Substitutions in a nanobody designed against a bacterial DUF3574 domain-containing protein

Target, a bacterial DUF3574 domain-containing protein: MSAGRPAAPALLLGALLAGCAPPRALPAPAPAAQGQVDDRLFFGRSISGGGAVSDEEWRAFVEEVVAPRFPDGMTVWRAEGAWRGADGRTTREPTLVLEVVHPAGAAGDSAVAAIAREYRRRFRQEAVLRVAAPVRMELYR

Starting nanobody, numbered sequentially along the chain: QVQLVESGGGLVQAGGSLRLSCAASGFTVSGYYMAWYRQAPGKEREWVAAIYSSGNTKKYADSVKGRFTISRDNAKNTVYLQMNSLKPEDTAVYYCYVFFDDAYWGQGTQVTVSA

Folding the sequences together gives this model.
């Protein structure tokens, strides 16, 4: 389950009866721990010019390219992607979604970019969609 | 340092055969995805064939299936591309490729197929 977007704190606007205190502001957030990013990469399995990314190819890609960059873990799920091509027709394709939660910063961004770039090259993809959002992460042990 | 050196290109008549070699140094070929790409004049570099580290999985572009075979000799640290039934459309510079910590390319070997 992806970490949800943090909800913006509600601004509590209140006026008290006679002698009213000013509206209460929400408490300032605690000093930031290192921010976390929820990153999702969407990998279409159809290959330009024919064929598809096989399960064996996907496993090799994960072992060789993804796991070394995110050794603490990842989640993958299968989906069906749909998009409108330049010819105006809707194309559907099996899609693999890779989700990782990682610390914000250049190292994480570089790791995600390298994964996307190698997938595009190896499997002749026009693009790889990346969706990234800041999140709060907790591990319950 | 990682190096890839292609050899075995040349001039051949249509219908003929060539075997390309990619001698690798600085890493062991058995552990990595390796591929052949080619670039014809005026065209973008295109993927041709690949051999995966996870066993004997081999993949080919549709335009070469049944004619080309990729293979690996771990003792010689070399990847091969056997090209049979060559067509003039196969004329290109052929490049060896590996990915392990980054992308690495050889300098290429010219293949010319005359009609």
């Amino acid at each position: 389950m992806s970490a949800g977007r943090p909800a913006a704190p509600a601004l509590l606007l209140g006026a008290l009866l006679a002698g009213c205190a000013p509206p209460r502001a929400l408490p300032a957030p605690a000093p930031a721990a290192q921010g976390q990013v929820d990153d999702r990469l969407f990998f279409g399995r159809s290959i330009s010019g024919g064929g598809a990314v096989s399960d064996e190819e996907w496993r090799a890609f994960v072992e060789e390219v993804v796991a070394p960059r995110f050794p603490d873990g990842m989640t993958v799920w299968r989906a069906e992607g749909a998009w409108r091509g330049a010819d105006g027709r809707t194309t559907r394709e099996p899609t693999l979604v890779l989700e990782v939660v990682h610390p914000a910063g250049a190292a994480g961004d570089s790791a995600v970019a390298a994964i996307a770039r190698e997938y595009r090259r190896r499997f002749r993809q026009e693009a790889v969609l990346r969706v990234a959002a800041p999140v709060r992460m907790e591990l319950y042990r | 340092q990682v190096q890839l050196v292609e050899s075995g290109g040349g001039l051949v008549q249509a219908g003929g055969s060539l075997r390309l070699s990619c001698a690798a140094s600085g890493f062991t070929v058995s552990g990595y995805y390796m591929a052949w790409y080619r670039q014809a004049p005026g065209k973008e570099r295109e993927w041709v064939a690949a051999i995966y580290s996870s066993g004997n999985t081999k993949k080919y572009a549709d335009s070469v299936k049944g004619r080309f075979t990729i293979s690996r000799d771990n003792a010689k640290n070399t990847v091969y591309l056997q090209m049979n039934s060559l067509k003039p459309e196969d004329t290109a510079v052929y490049y060896c490729y590996v990915f392990f910590d980054d992308a690495y390319w050889g300098q290429g070997t010219q293949v010319t197929v005359s009609a």

All structures and binding effects were computed rather than measured, and may be mistaken.

Step 1 changed the binder's Phe99 to Ser in CDR3, where the ring had packed against target Val65, Arg69 and Glu118. Under this substitution, the interface was predicted to become much weaker than in the starting design, which remained the baseline. No reliable complex emerged, probably because serine was too small and polar to cover that surface.

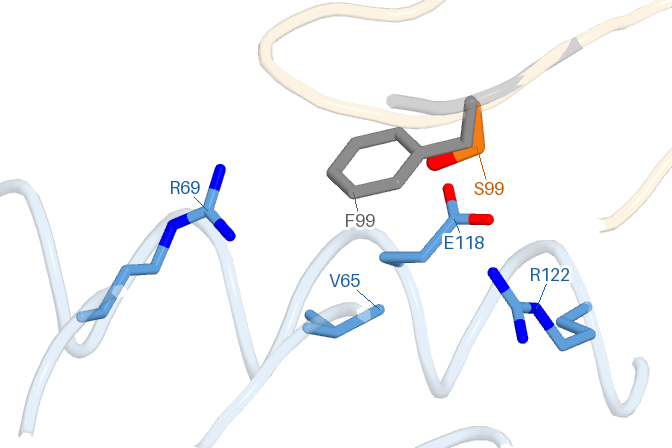
Phe99 to Ser overlaid on the baseline pose, with the old side chain in gray, the new one in orange and target Val65, Arg69, Glu118 and Arg122 in blue. Dashes in these pictures mark polar contacts in a single prediction; the discussion ignores those that don't recur across predictions.

Step 2 combined Tyr52 to Ile and Thr57 to Val in CDR2 with Phe100 to Val in CDR3. Tyr52 had hydrogen-bonded to target Glu57 and lain against it and Ala60, Thr57 had grazed Glu56, and Phe100 had lacked a stable contact. Predicted affinity increased, and the variant became the baseline. Ile52 packed on target Glu56, Val57 on Glu56 and Glu57, and Val100 brushed Glu64. The binder's Asn56 gained a hydrogen bond to Glu56, while its Lys59 gained one to the target's Ala52 backbone and a salt bridge to Glu57. CDR2 may have settled better against the glutamates, although this step could not apportion the credit.

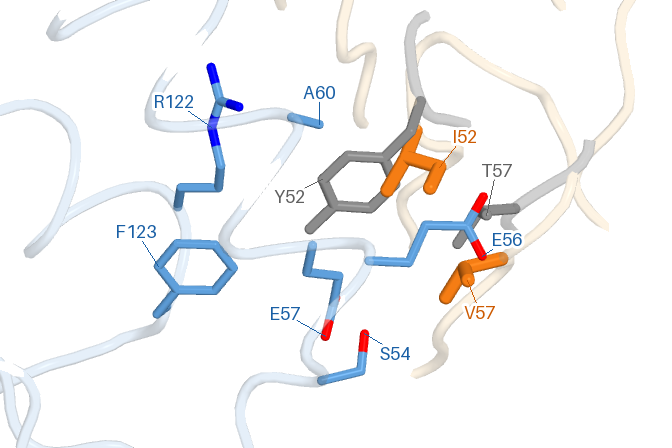
Tyr52 to Ile and Thr57 to Val, with target Glu56, Glu57, Ala60 and Arg122.

Step 3 changed the binder's Phe99, still resting on target Val65, Arg69 and Glu118, to His. Relative to the baseline, this sharply lowered predicted affinity and was not kept. The variant had no dependable binding pose, suggesting that a smaller, more polar ring could not replace phenylalanine's nonpolar face.

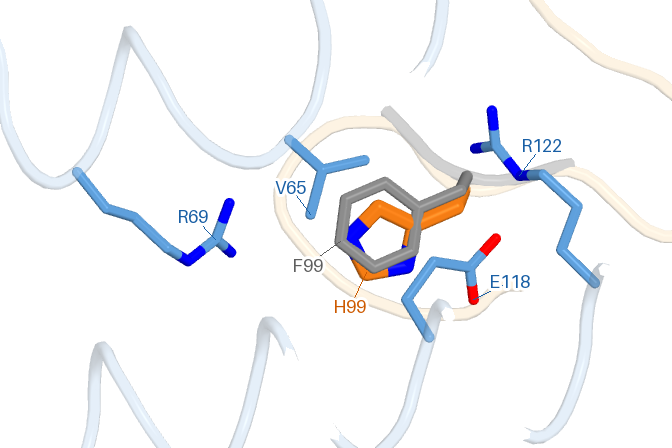
Phe99 to His overlaid on the baseline pose, with target Val65, Arg69, Glu118 and Arg122.

Step 4 changed Tyr97 to Glu in CDR3. The tyrosine had hydrogen-bonded to target Glu118 and Arg121 and packed against the arginine. The predicted outcome was a large loss of binding, and Tyr97 was retained. No convincing complex was modelled. Glutamate might have paired with Arg121, but the missing ring and a negative charge near Glu118 probably outweighed that.

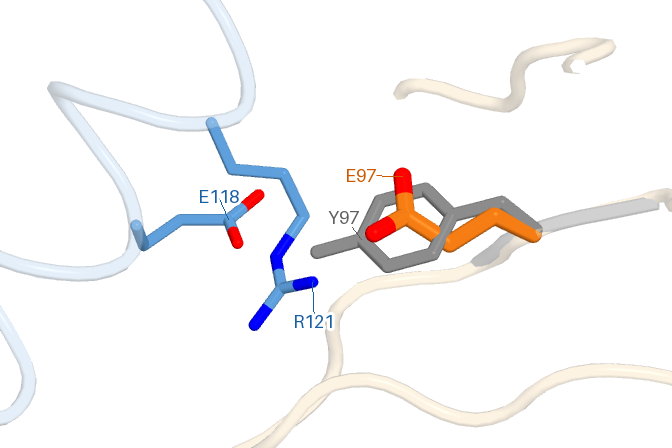
Tyr97 to Glu overlaid on the baseline pose, with target Glu118 and Arg121.

Step 5 combined Ile52 to Tyr, Asn56 to Gly and Val57 to Ile in CDR2. All three original residues had touched target Glu56, Asn56 through a hydrogen bond, and Val57 had also reached Glu57. Under these substitutions, the interface was predicted to become neither stronger nor weaker, and the baseline stood. Tyr52 hydrogen-bonded to target Glu57 and packed on it, Ala60 and Arg122. Ile57 met only Glu56, Gly56 made no lasting contact, and the binder's Lys59 lost its salt bridge and backbone hydrogen bond. The tyrosine's broader contact may have offset these losses.

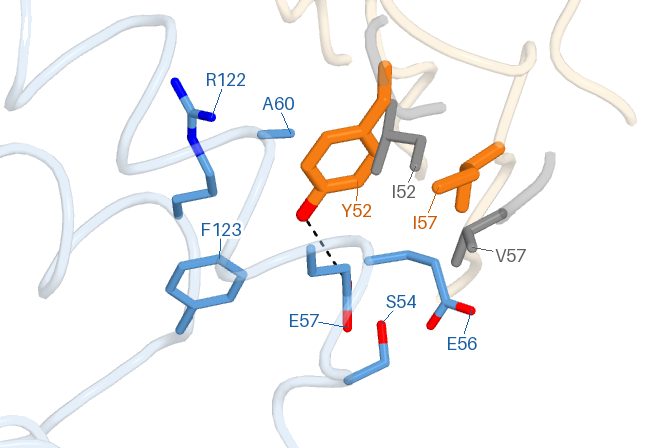
Ile52 to Tyr and Val57 to Ile, with target Glu56, Glu57, Ala60 and Arg122.

Step 6 changed Lys59 to Val in CDR2. The lysine had formed a salt bridge with target Glu57 and a hydrogen bond to the Ala52 backbone. Predicted affinity decreased greatly relative to the baseline, and the variant was dropped. It could not be placed on the target with confidence, probably because a short, uncharged side chain could make neither interaction.

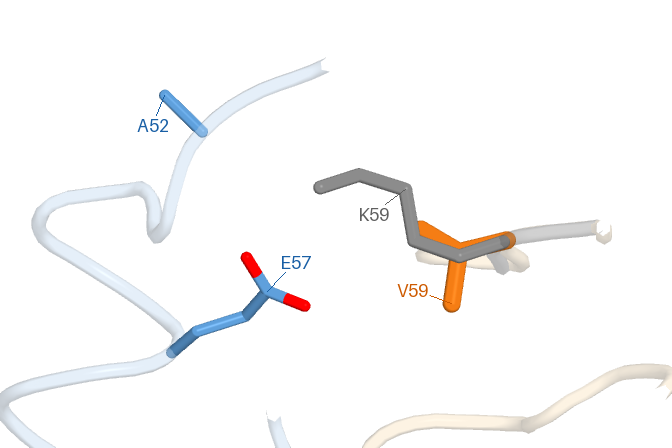
Lys59 to Val overlaid on the baseline pose, with target Ala52 and Glu57.

Step 7 changed Gly31 to Lys in CDR1, where the glycine had only grazed target Glu64. Against the baseline, this raised predicted affinity substantially, and the variant became the new baseline. Lys31 likewise made only marginal contact with Glu64, so direct contacts did not explain the gain. Longer-range attraction to the target's glutamates or reduced loop flexibility may have contributed.

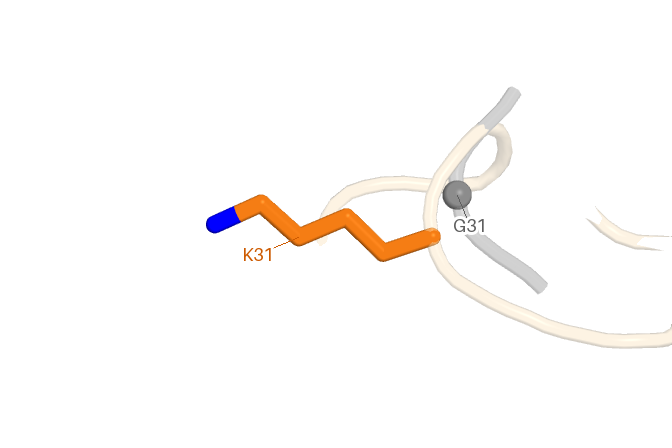
Gly31 to Lys, with no target residue close enough to be drawn.

Step 8 changed the binder's Lys59 to Ile. In the current baseline, the lysine both packed against target Glu57 and formed a salt bridge with it. The outcome was a large predicted loss of binding, and Lys59 stayed. Again no reliable pose was found, suggesting that more nonpolar bulk than valine's did not compensate for the missing charge.

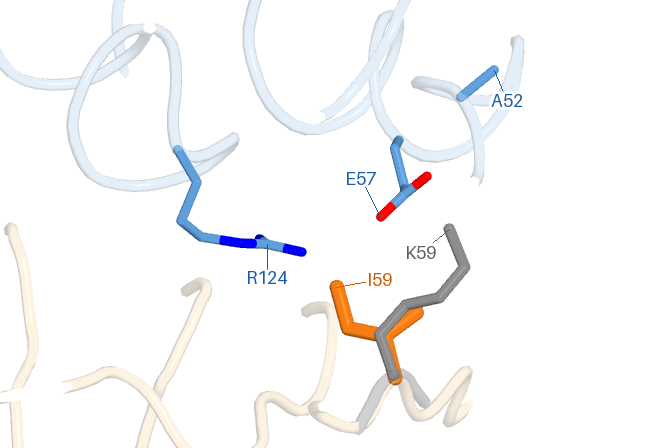
Lys59 to Ile overlaid on the baseline pose, with target Ala52, Glu57 and Arg124.

Step 9 changed Tyr32 to Arg in CDR1, replacing a ring that had lightly touched target Glu64. Under this substitution, the modelled interface became neither stronger nor weaker, and the baseline was kept. Arg32 made similarly slight contact and formed no salt bridge. Placing further positive charge near Glu64 was apparently not enough to help.

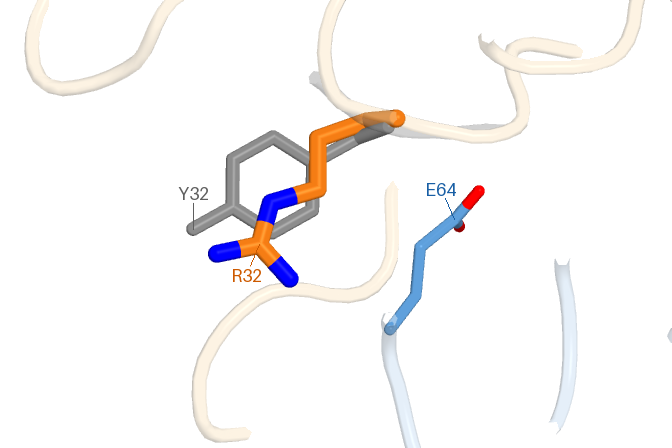
Tyr32 to Arg, with target Glu64.

Step 10 combined Ser54 to Leu in CDR2 with Phe99 to Tyr and Asp101 to Gln in CDR3. The binder's Ser54 had hydrogen-bonded to target Glu56, Phe99 had packed on Val65, Arg69 and Glu118, and the Asp101 backbone had hydrogen-bonded to Arg69. Predicted affinity fell far below the baseline, and none of the substitutions was carried forward. No credible complex was obtained. Losing the serine hydroxyl, adding a hydroxyl at position 99 or removing a negative charge near Arg69 could each have contributed.

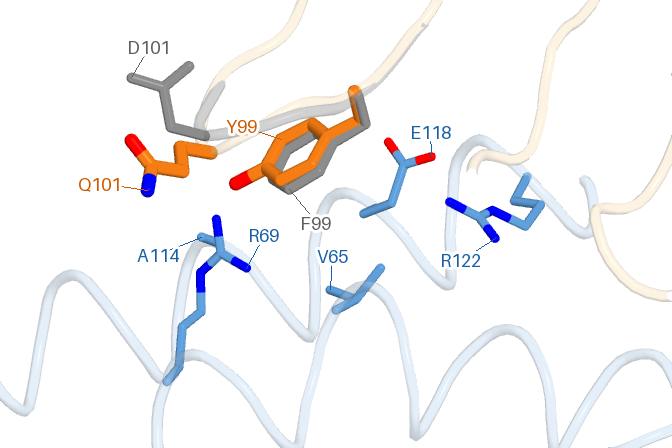
Phe99 to Tyr and Asp101 to Gln overlaid on the baseline pose, with target Val65, Arg69, Ala114 and Glu118.

Step 11 repeated Phe99 to His, now in the binder carrying Lys31, with the phenylalanine still against target Val65, Arg69 and Glu118. This lowered predicted affinity far below the baseline and was discarded. The pose was again uncertain, so the benefit of Lys31 apparently could not make up for a more polar ring here.

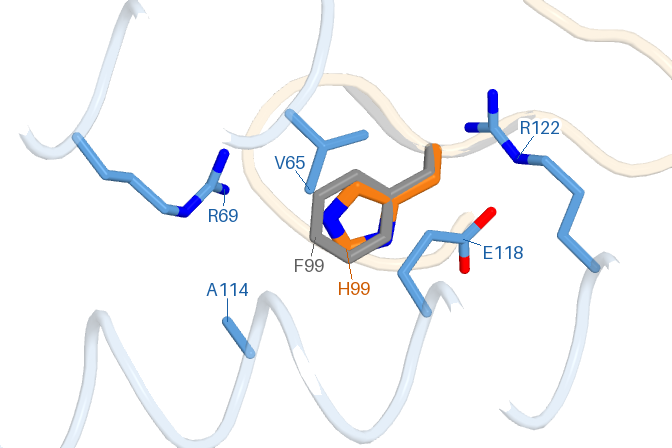
Phe99 to His overlaid on the baseline pose, with target Val65, Arg69, Ala114 and Glu118.

Step 12 changed Val57 to Lys in CDR2, where the valine had packed on target Glu56 and Glu57. The computed outcome was a large loss of binding, and Val57 remained. No trustworthy pose resulted, despite the seemingly complementary charge. The position probably suited compact nonpolar packing against the glutamates better than a long, flexible, charged side chain.

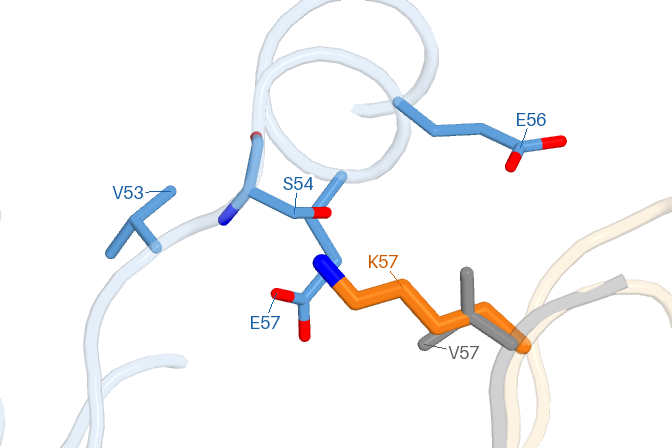
Val57 to Lys overlaid on the baseline pose, with target Val53, Ser54, Glu56 and Glu57.

Step 13 changed the binder's Lys59, the salt-bridge partner of target Glu57, to Asn. Under this substitution, the interface was predicted to become much weaker, leaving the baseline unchanged. The variant had no well-defined binding pose. A polar amide thus fared like valine and isoleucine, pointing to a need for lysine's charge, its reach or both.

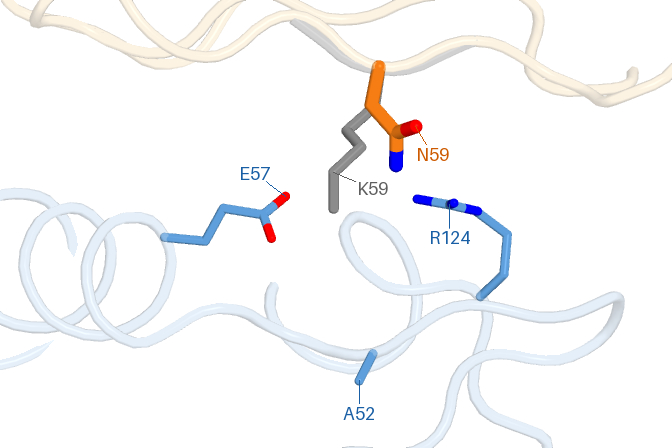
Lys59 to Asn overlaid on the baseline pose, with target Ala52, Glu57 and Arg124.

Step 14 changed Ile52 to His in CDR2, where the isoleucine had rested on target Glu56. Predicted affinity decreased sharply relative to the baseline, and Ile52 was retained. His52 hydrogen-bonded to and packed on target Glu57, but the binder's Asn56 lost its bond to Glu56 and Val57 lost contact with Glu57. Histidine may have disturbed the loop's fit without supplying the wider packing that tyrosine had made in step 5.

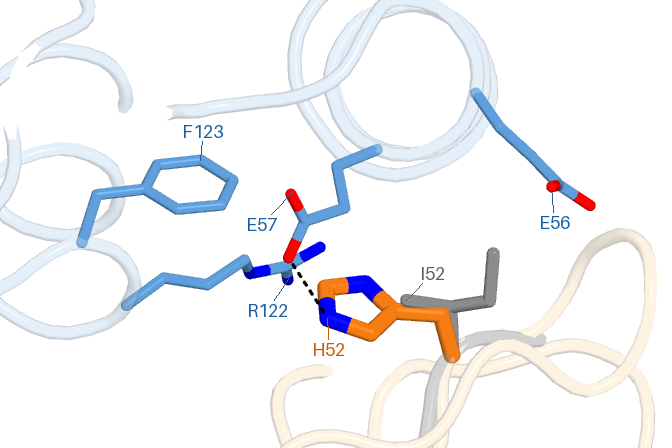
Ile52 to His, with target Glu56, Glu57, Arg122 and Phe123.

Step 15 changed the binder's Val57, packed against target Glu56 and Glu57, back to Thr. Relative to the baseline, this lowered predicted affinity, though less severely than lysine had, and it was not kept. Thr57 hydrogen-bonded to Glu56, while the binder's Asn56 lost its own bond to that residue. Elsewhere, the binder's Tyr37 gained a hydrogen bond to the target's Arg121 backbone and Trp105 packed on Arg121. Because threonine and valine are similar in shape, the result suggested that a nonpolar side chain suited this position and that Val57 had contributed to the gain in step 2.

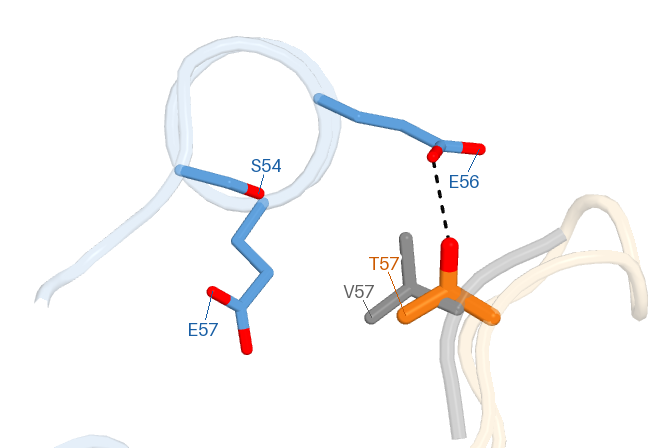
Val57 to Thr, with target Ser54, Glu56 and Glu57.

The best design overall came from step 7 and carried Gly31 to Lys, Tyr52 to Ile, Thr57 to Val and Phe100 to Val. It was predicted to bind far better than the starting design, with a confidently modelled interface.

Best design: QVQLVESGGGLVQAGGSLRLSCAASGFTVSKYYMAWYRQAPGKEREWVAAIISSGNVKKYADSVKGRFTISRDNAKNTVYLQMNSLKPEDTAVYYCYVFVDDAYWGQGTQVTVSA

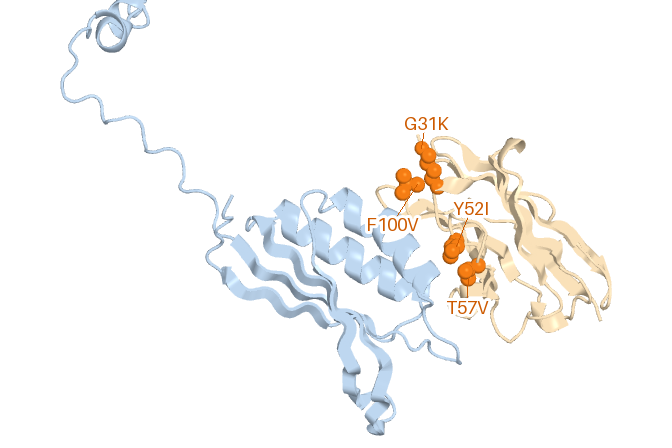
The final complex, with the target in pale blue, the binder in pale orange and the side chains that differ from the start as orange spheres.

Overall, the predictions favored a binder that met the target's charged helical surface with both nonpolar packing and well-placed polar groups. In CDR3, they favored phenylalanine at 99 against target Val65, Arg69 and Glu118, and tyrosine at 97 against Glu118 and Arg121. In CDR2, they favored lysine at 59 to pair with target Glu57, and compact nonpolar residues, Ile52 and Val57, against the Glu56 and Glu57 patch. Tyr52 with Ile57 and Gly56 was a comparable alternative. Lysine at 31 was strongly favored despite making little contact.

The binder's Ser54 and Asn56 supplied hydrogen bonds to target Glu56, Ser53 and the Tyr33 backbone to Glu64, and the Asp101 backbone to Arg69. Its Tyr33, Tyr37 and Trp47 packed on target Arg122, Arg121 and Arg124, respectively, though none of these supporting positions was varied alone. The predictions argued against smaller or more polar residues at 99, an acid at 97, shorter uncharged residues at 59, histidine at 52, and lysine or threonine at 57. They also gave no support to adding positive charge wherever a target glutamate lay nearby.